# Substitutions in a minibinder against a DUF4262 domain-containing protein

The starting design was a 93-residue minibinder that lay with its third strand along a DUF4262 domain-containing protein from Actinomycetes. All structures and binding effects described here were computed, and none was measured.

Target: MCFECENRDRSGFLDRLRGGVAARGWLVQGVERTGPYPSWAYTIGLSGYGLPELVVTGLPILAAGTLLNAMAAHVLHDSPPGPGDRIPLDDGRLLEVVELAEPSAHLVFAAALYGPEIRALQVVHADAKGRFPWSPDYRDGRAGQPVLGPRHAH

Starting design: MVYVGAYLGGILLVMDEDGNVLILMARDVSEELAEEASLRLIRAIRRDPEYRRKFRRAVAEFFGEDEYDRVMREAERLARRYARRHGIEDLDE

Computed backbone of the complex, before any changes:
């Protein structure tokens, strides 16, 4: 794949992202697993409403997209959650919200559209036993959900 | 996990079972991932007229109003490549 051809088409790609966000309210960008780094996803477009983008790591991309689409729809019609908030899912799993430390370093296309000062919230999901990544026994020690900011201090 | 979606110009437009756009992938989309997603898209469109309508609208909104035939030609091309690679004779299997 030609690197220069991709770079020339970047402005066209960003225009398509703007159009898609305008038509749909937001888009979800999936990022495939790369070596030890699990797949993840983030929203593009909530920044246009003055809201933080949403992020999830450590889920298969389709599951990540389903979660983020549901949460984005909720956030647009209700108050967004704050860092440290816990959100129960219909399937019994629990989420805890973490604000990203450096959103523009991770959400490349959202930063390209809205600038480096975007905000982002990660929805961190518990394992089957209700444990979170900051617990030493999370997933029986297997890790697999990078947390992209400090856990909210209470 | 398997994707259903259209690939054009280095971009994979992924749709869920209801035809909503879930995932927009750019960079590092493997050839086999794009081919499999395209086969699944062709099958979904042939089986469900409502899904086809939603996909056509998503293509118009994201790629451009005039791009549907181009997207479909590329999806069929990629679906046939996947089918050949995996010994599938009929795209509707």
């Amino acid at each position: 794949m030609c690197f220069e051809c991709e770079n020339r088409d970047r402005s066209g790609f960003l225009d398509r992202l703007r159009g898609g966000v305008a038509a749909r309210g937001w888009l979800v960008q999936g990022v495939e697993r790369t070596g030890p780094y699990p797949s993840w996803a983030y929203t593009i477009g909530l920044s246009g409403y003055g809201l933080p983008e949403l992020v999830v790591t450590g889920l298969p991309i389709l599951a990540a997209g389903t979660l983020l689409n549901a949460m984005a729809a909720h956030v647009l019609h209700d108050s967004p959650p704050g860092p440290g908030d816990r959100i129960p899912l219909d399937d019994g799993r629990l989420l805890e919200v973490v604000e990203l430390a450096e959103p523009s370093a991770h959400l490349v296309f959202a930063a390209a559209l809205y600038g480096p000062e975007i905000r982002a919230l990660q929805v961190v999901h518990a394992d089957a036993k209700g444990r979170f990544p900051w617990s030493p026994d999370y997933r029986d020690g297997r890790a697999g959900q990078p947390v992209l900011g400090p856990r909210h201090a209470h | 996990m398997v994707y259903v979606g259209a690939y054009l110009g280095g971009i994979l437009l992924v749709m869920d079972e209801d035809g909503n756009v879930l995932i927009l992938m750019a960079r590092d989309v493997s050839e086999e991932l794009a081919e499999e997603a395209s086969l699944r898209l062709i099958r979904a469109i042939r089986r469900d007229p409502e899904y086809r309508r939603k996909f056509r609208r998503a293509v118009a909104e994201f790629f451009g109003e005039d791009e549907y035939d181009r997207v479909m030609r590329e999806a069929e091309r990629l679906a046939r490549r996947y089918a050949r690679r995996h010994g599938i004779e009929d795209l509707d299997e």

On that strand, the binder's Val21 and Leu24 made backbone hydrogen bonds to target Asn69 and Gln29, while Leu22 rested on target Leu62 and Gly65. From the binder's second helix, Glu61 formed a salt bridge with target Arg24, and Phe62 lay against target Arg16 and Leu17. Each variant carried substitutions in the binder and was compared with its parent sequence, the best design up to that point.

## Gln22 and Leu23

Glutamine in place of Leu22, with leucine in place of Ile23, probably gave a worse binder. Leu22 had covered target Leu62 and Gly65, and Ile23 had grazed target Val28 and Gly30, but the variant could not be placed reliably. A polar amide may have suited the nonpolar patch poorly, although the substitutions were not separated.

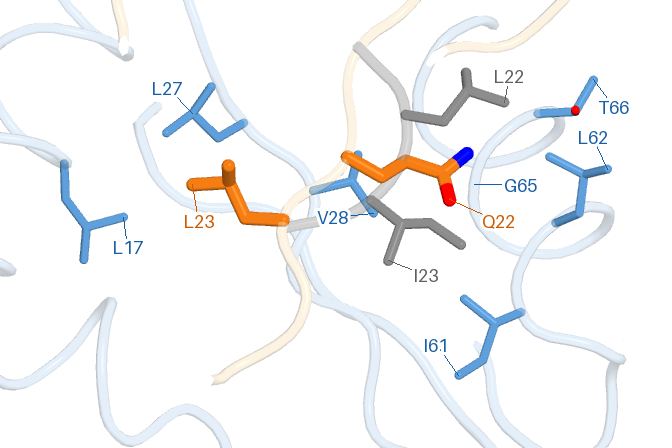
Gln22 and Leu23 overlaid on the earlier pose near target Val28, Leu62 and Gly65, with old side chains gray, new ones orange and target residues blue. Dashes in these pictures mark polar contacts in a single prediction; the discussion ignores those that don't recur across predictions.

## Gln25

Glutamine in place of Met25 was predicted to be highly favorable for binding. Methionine had only brushed target Gln29 and Gly30, whereas glutamine lay against target Phe13 and Phe109. The pose shifted, and binder Leu22 gained target Ile61. Amides can rest against aromatic rings, which may have helped seat the strand. This variant became the parent sequence.

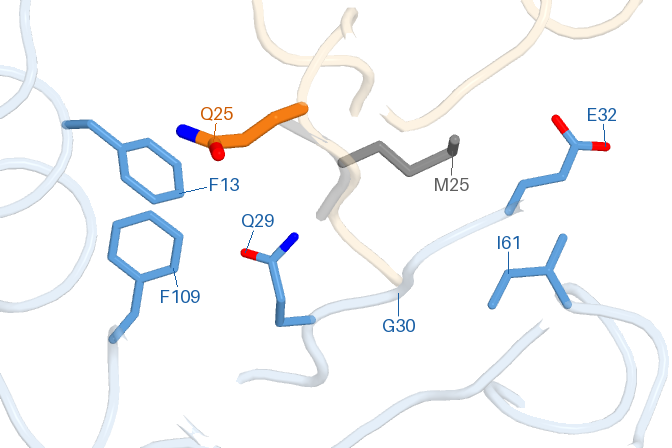
Glutamine in place of Met25, with target Phe13, Gln29, Gly30 and Phe109.

## Asp20

With aspartate in place of Asn20, modelled recognition of the target was far poorer than in the parent sequence. Both strand residues touched target Asn69, so the contacts offered no explanation, though the added negative charge may have been costly.

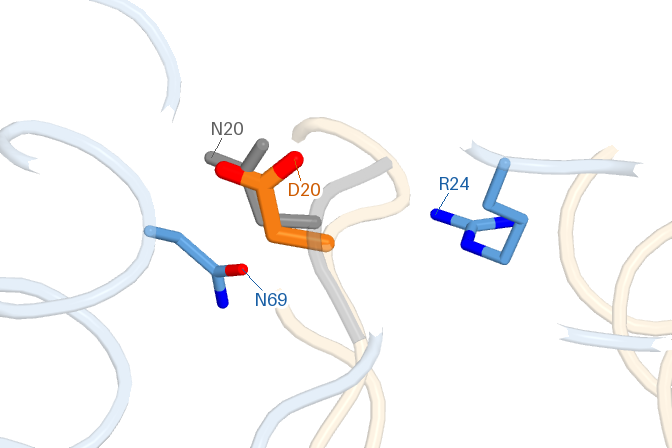
Aspartate in place of Asn20, with target Arg24 and Asn69.

## Ser3 and Gln27

In this binder, serine in place of Tyr3 and glutamine in place of Arg27 sharply reduced predicted binding. Tyr3 had leaned on target Leu62 and hydrogen-bonded to target Thr66, while serine scarcely reached Leu62. Position 27, also in a loop, lost a marginal contact with target Asn7, and binder Phe62 left target Leu17. Removal of the ring was the likelier, though unisolated, cause.

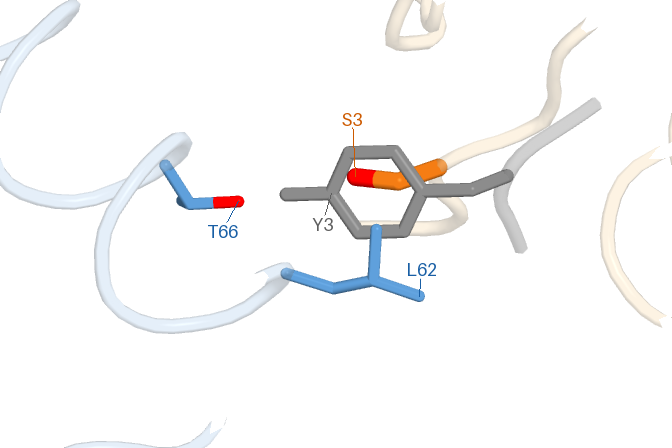
Serine in place of Tyr3, with target Leu62 and Thr66.

## Trp3 and Met24

Introduced together, tryptophan in place of Tyr3 and methionine in place of Leu24 were a large improvement for predicted binding. Tryptophan kept a hydrogen bond to target Thr66 and spread across target Leu62, Gly65 and Thr66. Methionine met target Gly30 and Ile61, as leucine had. The broad indole plausibly covered the helix better, but neither substitution was tested alone. Both were carried forward.

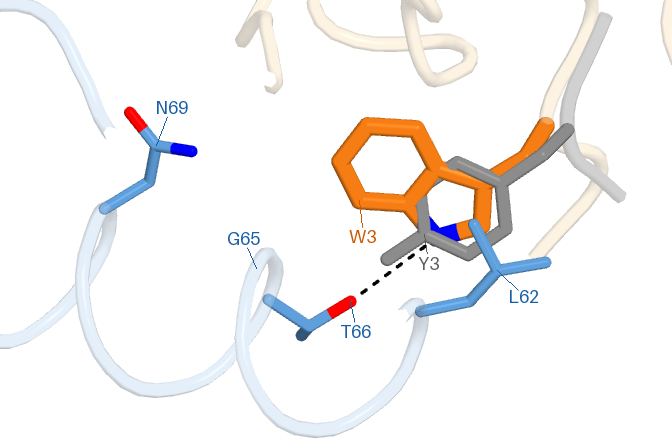
Tryptophan in place of Tyr3, with target Leu62, Gly65 and Thr66.

## Ile33

Isoleucine in place of Leu33 probably made a much worse binder. Leucine, in the first helix, had rested on target Glu32, which isoleucine hardly touched. Binder Asp28 and Ser30 lost their hydrogen bonds to Glu32, and Leu22 traded target Gly65 for Gly30. Branching nearer the backbone may have unsettled the adjoining loop.

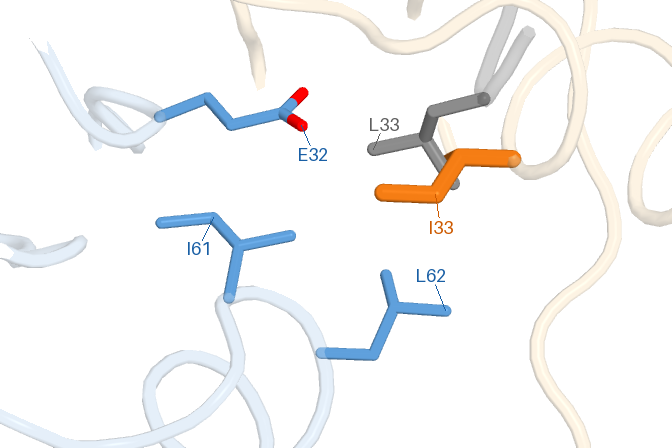
Isoleucine in place of Leu33, with target Glu32, Ile61 and Leu62.

## Phe22 and Val23

Phenylalanine in place of Leu22, with valine in place of Ile23, was computed to be strongly unfavorable for binding. The ring added target Leu62 to leucine's contacts with Val28, Ile61 and Gly65. Valine kept the backbone hydrogen bonds to target Val28 and Gly30 but exchanged Phe13 for Gln29. Binder Met24 gained target Val31 and Glu32, yet Trp3 lost target Gly65 and Thr66, suggesting that the ring had crowded it out.

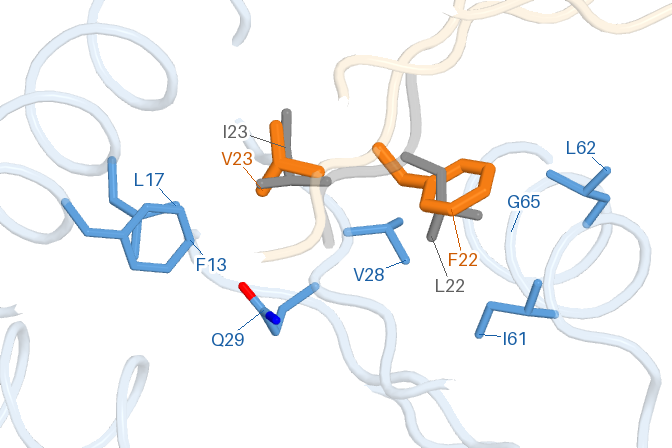
Phe22 and Val23, with target Phe13, Val28, Gln29, Ile61, Leu62 and Gly65.

## His28

In the variant with histidine in place of Asp28, predicted recognition was poorer than in the parent sequence. Both loop residues touched target Val31 and bonded to the backbone of target Glu32, leaving the decline unexplained by contacts.

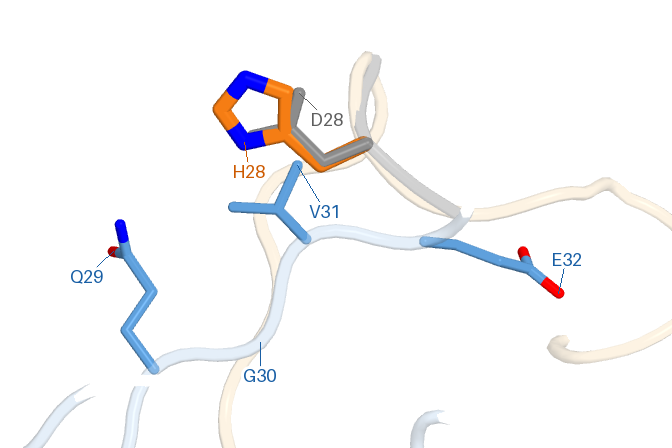
Histidine in place of Asp28, with target Val31 and Glu32.

## Leu62

In this binder, leucine in place of Phe62 greatly reduced modelled binding. Phenylalanine had lain against target Arg16, Leu17 and Leu27, whereas leucine only skimmed Arg16 and Leu27. Although binder Glu61 gained packing against target Arg24, the smaller side chain apparently left this surface poorly covered.

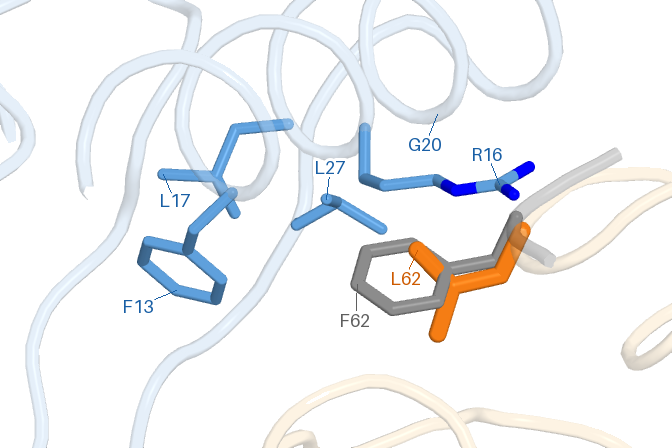
Leucine in place of Phe62, with target Arg16, Leu17 and Leu27.

## Val23 and Arg44

Introduced into this binder, valine in place of Ile23 and arginine in place of Ala44 were an improvement for predicted binding. Valine again preserved the strand pairing and exchanged target Phe13 for Gln29. Position 44, in the first helix, made no lasting target contact with either residue, so the source of the gain was unclear. Both substitutions entered the parent sequence, and the result pointed to Phe22 as the earlier liability.

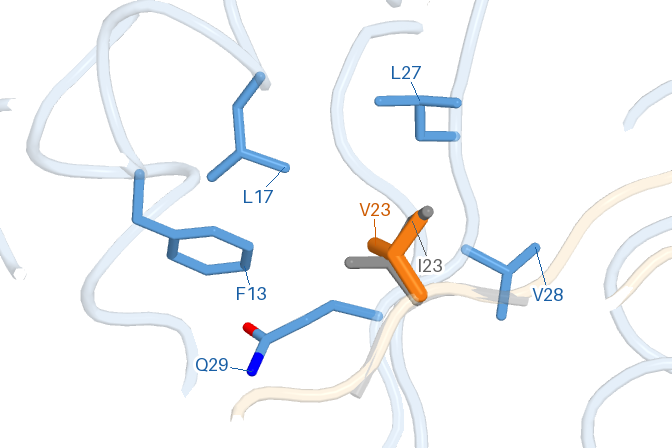
Valine in place of Ile23, with target Phe13, Val28 and Gln29.

## Lys61 and Trp62

Lysine in place of Glu61, with tryptophan in place of Phe62, probably produced a far worse binder. Lysine gave up the salt bridge, bringing a like charge toward target Arg24, and only grazed target Ala23. Tryptophan kept target Leu27, reached Gly20 and made a backbone hydrogen bond with Arg16, but lost Phe13 and Leu17. Binder Trp3 also lost its hydrogen bond. Charge reversal, added bulk or both could have been responsible.

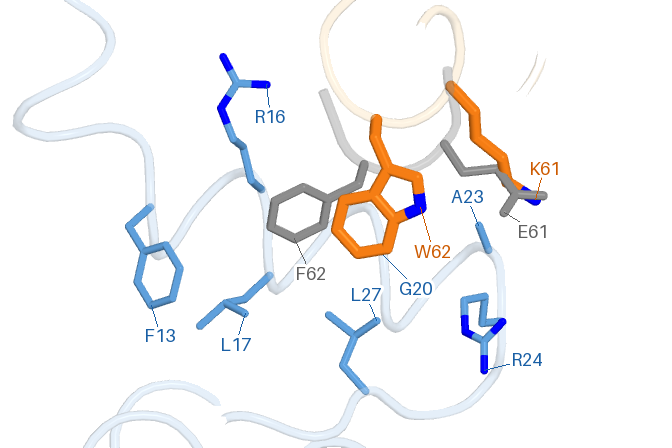
Lys61 and Trp62, with target Phe13, Arg16, Leu17, Ala23 and Arg24.

## Ile3 and Leu24

Isoleucine in place of Trp3, with leucine in place of Met24, was predicted to be very unfavorable for binding. Isoleucine touched target Ile61 and Leu62 but abandoned Gly65 and Thr66, having no side-chain hydrogen bond to offer. Leucine retained methionine's partners, while the binder's loop lost backbone hydrogen bonds to target Glu32. Loss of the indole seemed the more probable cause.

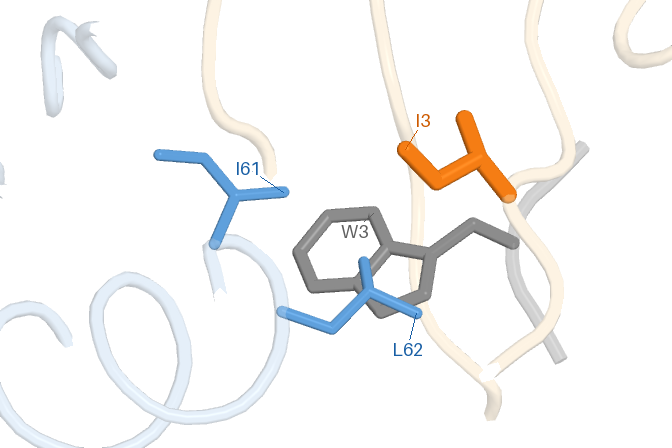
Isoleucine in place of Trp3, with the old binder overlaid on the new pose beside target Ile61 and Leu62.

## Asp21 and Asn30

With aspartate in place of Val21 and asparagine in place of Ser30, computed recognition fell far below that of the parent sequence. Valine had rested on target Arg24 and bonded through its backbone to target Asn69; aspartate instead hydrogen-bonded to Thr66 and Asn69. Asparagine lost serine's bonds to target Glu32. The pose shifted and binder Trp3 left Gly65 and Thr66, so the new polar contacts apparently compensated poorly.

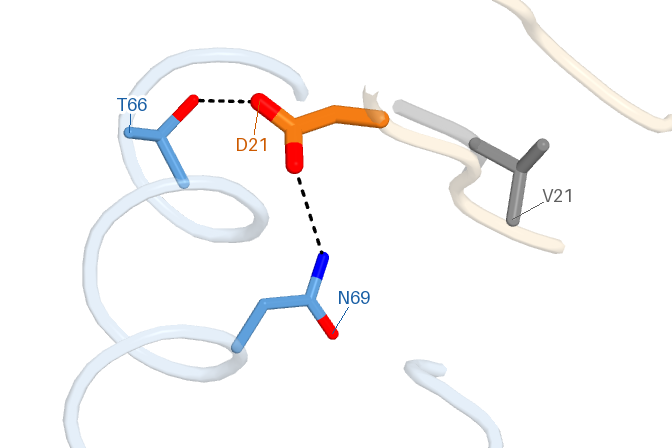
Aspartate in place of Val21, with the old binder overlaid on the new pose beside target Thr66 and Asn69.

## Ala33

In this binder, alanine in place of Leu33 markedly reduced predicted binding. Leucine's light contacts with target Glu32, Ile61 and Leu62 disappeared. Binder Glu31 gained target Phe3, but Ser30 lost a hydrogen bond to Glu32 and Leu22 left target Gly65. As with isoleucine, this suggested that leucine braced its neighbors.

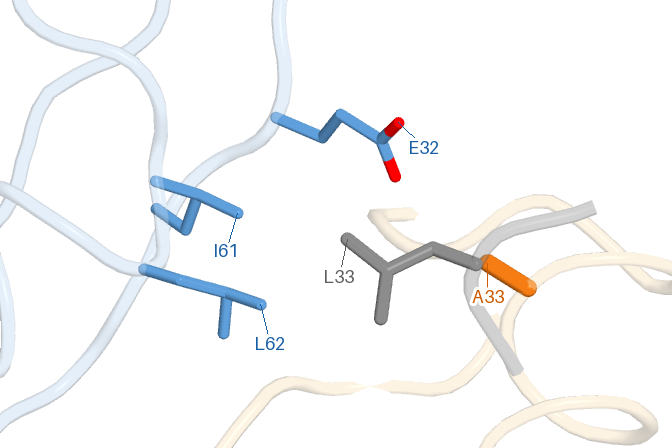
Alanine in place of Leu33, with target Glu32, Ile61 and Leu62.

## Ser24 and Ser33

Introduced together, serine in place of Met24 and serine in place of Leu33 were a major setback for modelled binding. Ser24 bonded to the backbone of target Gly30 instead of covering Gly30 and Ile61, and Ser33 bonded to target Glu32. Binder Leu22 again left target Gly65, and Val23 left target Gln29. Small hydroxyl groups were seemingly poor replacements for nonpolar bulk.

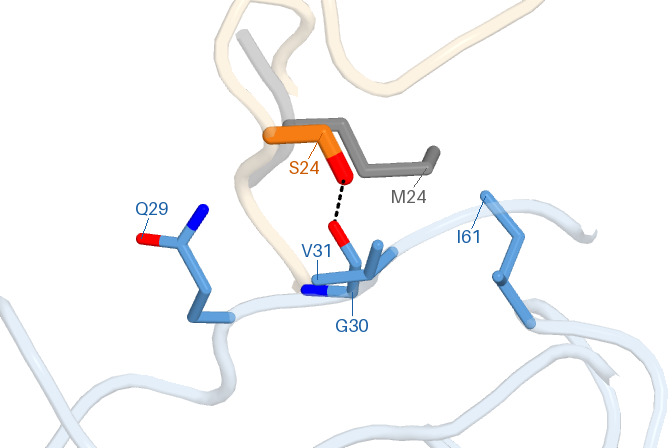
Serine in place of Met24, with target Gly30 and Ile61.

## The final design and what the target favors

The best design combined Trp3, Val23, Met24, Gln25 and Arg44. Its interface was confidently modelled, and it was predicted to bind far better than the starting design.

Final design: MVWVGAYLGGILLVMDEDGNVLVMQARDVSEELAEEASLRLIRRIRRDPEYRRKFRRAVAEFFGEDEYDRVMREAERLARRYARRHGIEDLDE

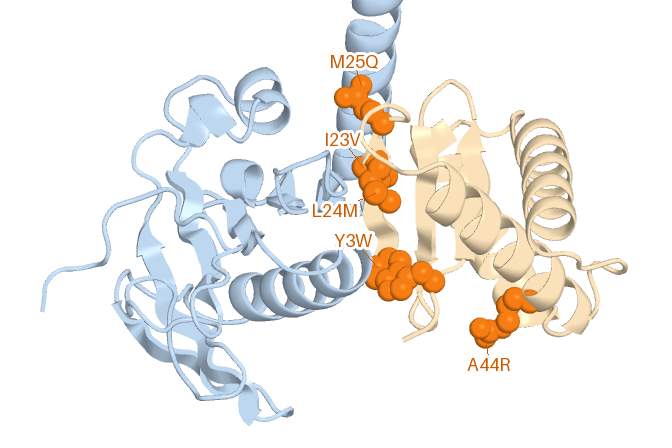
The final complex, with the target pale blue, the binder pale orange and side chains differing from the start as orange spheres.

The predictions favored a binder strand paired through position 23 with target Val28 and Gly30, flanked by leucine at 22 and a long nonpolar residue at 24 against target Ile61. They also favored glutamine at 25 against target Phe13 and Phe109, a large hydrogen-bonding aromatic at 3 over target Leu62, Gly65 and Thr66, and phenylalanine at 62 against target Arg16, Leu17 and Leu27. The binder's Asp28 and Ser30 held target Glu32, apparently supported by Leu33, and its Glu61 complemented target Arg24.

The predictions argued against aspartate at 20, histidine at 28, and smaller or differently branched replacements for Leu33 or Phe62. On the less certain evidence of paired substitutions, they also disfavored shrinking position 3, polar residues at 21, 22 or 24, bulkier rings at 22 or 62, and positive charge at 61.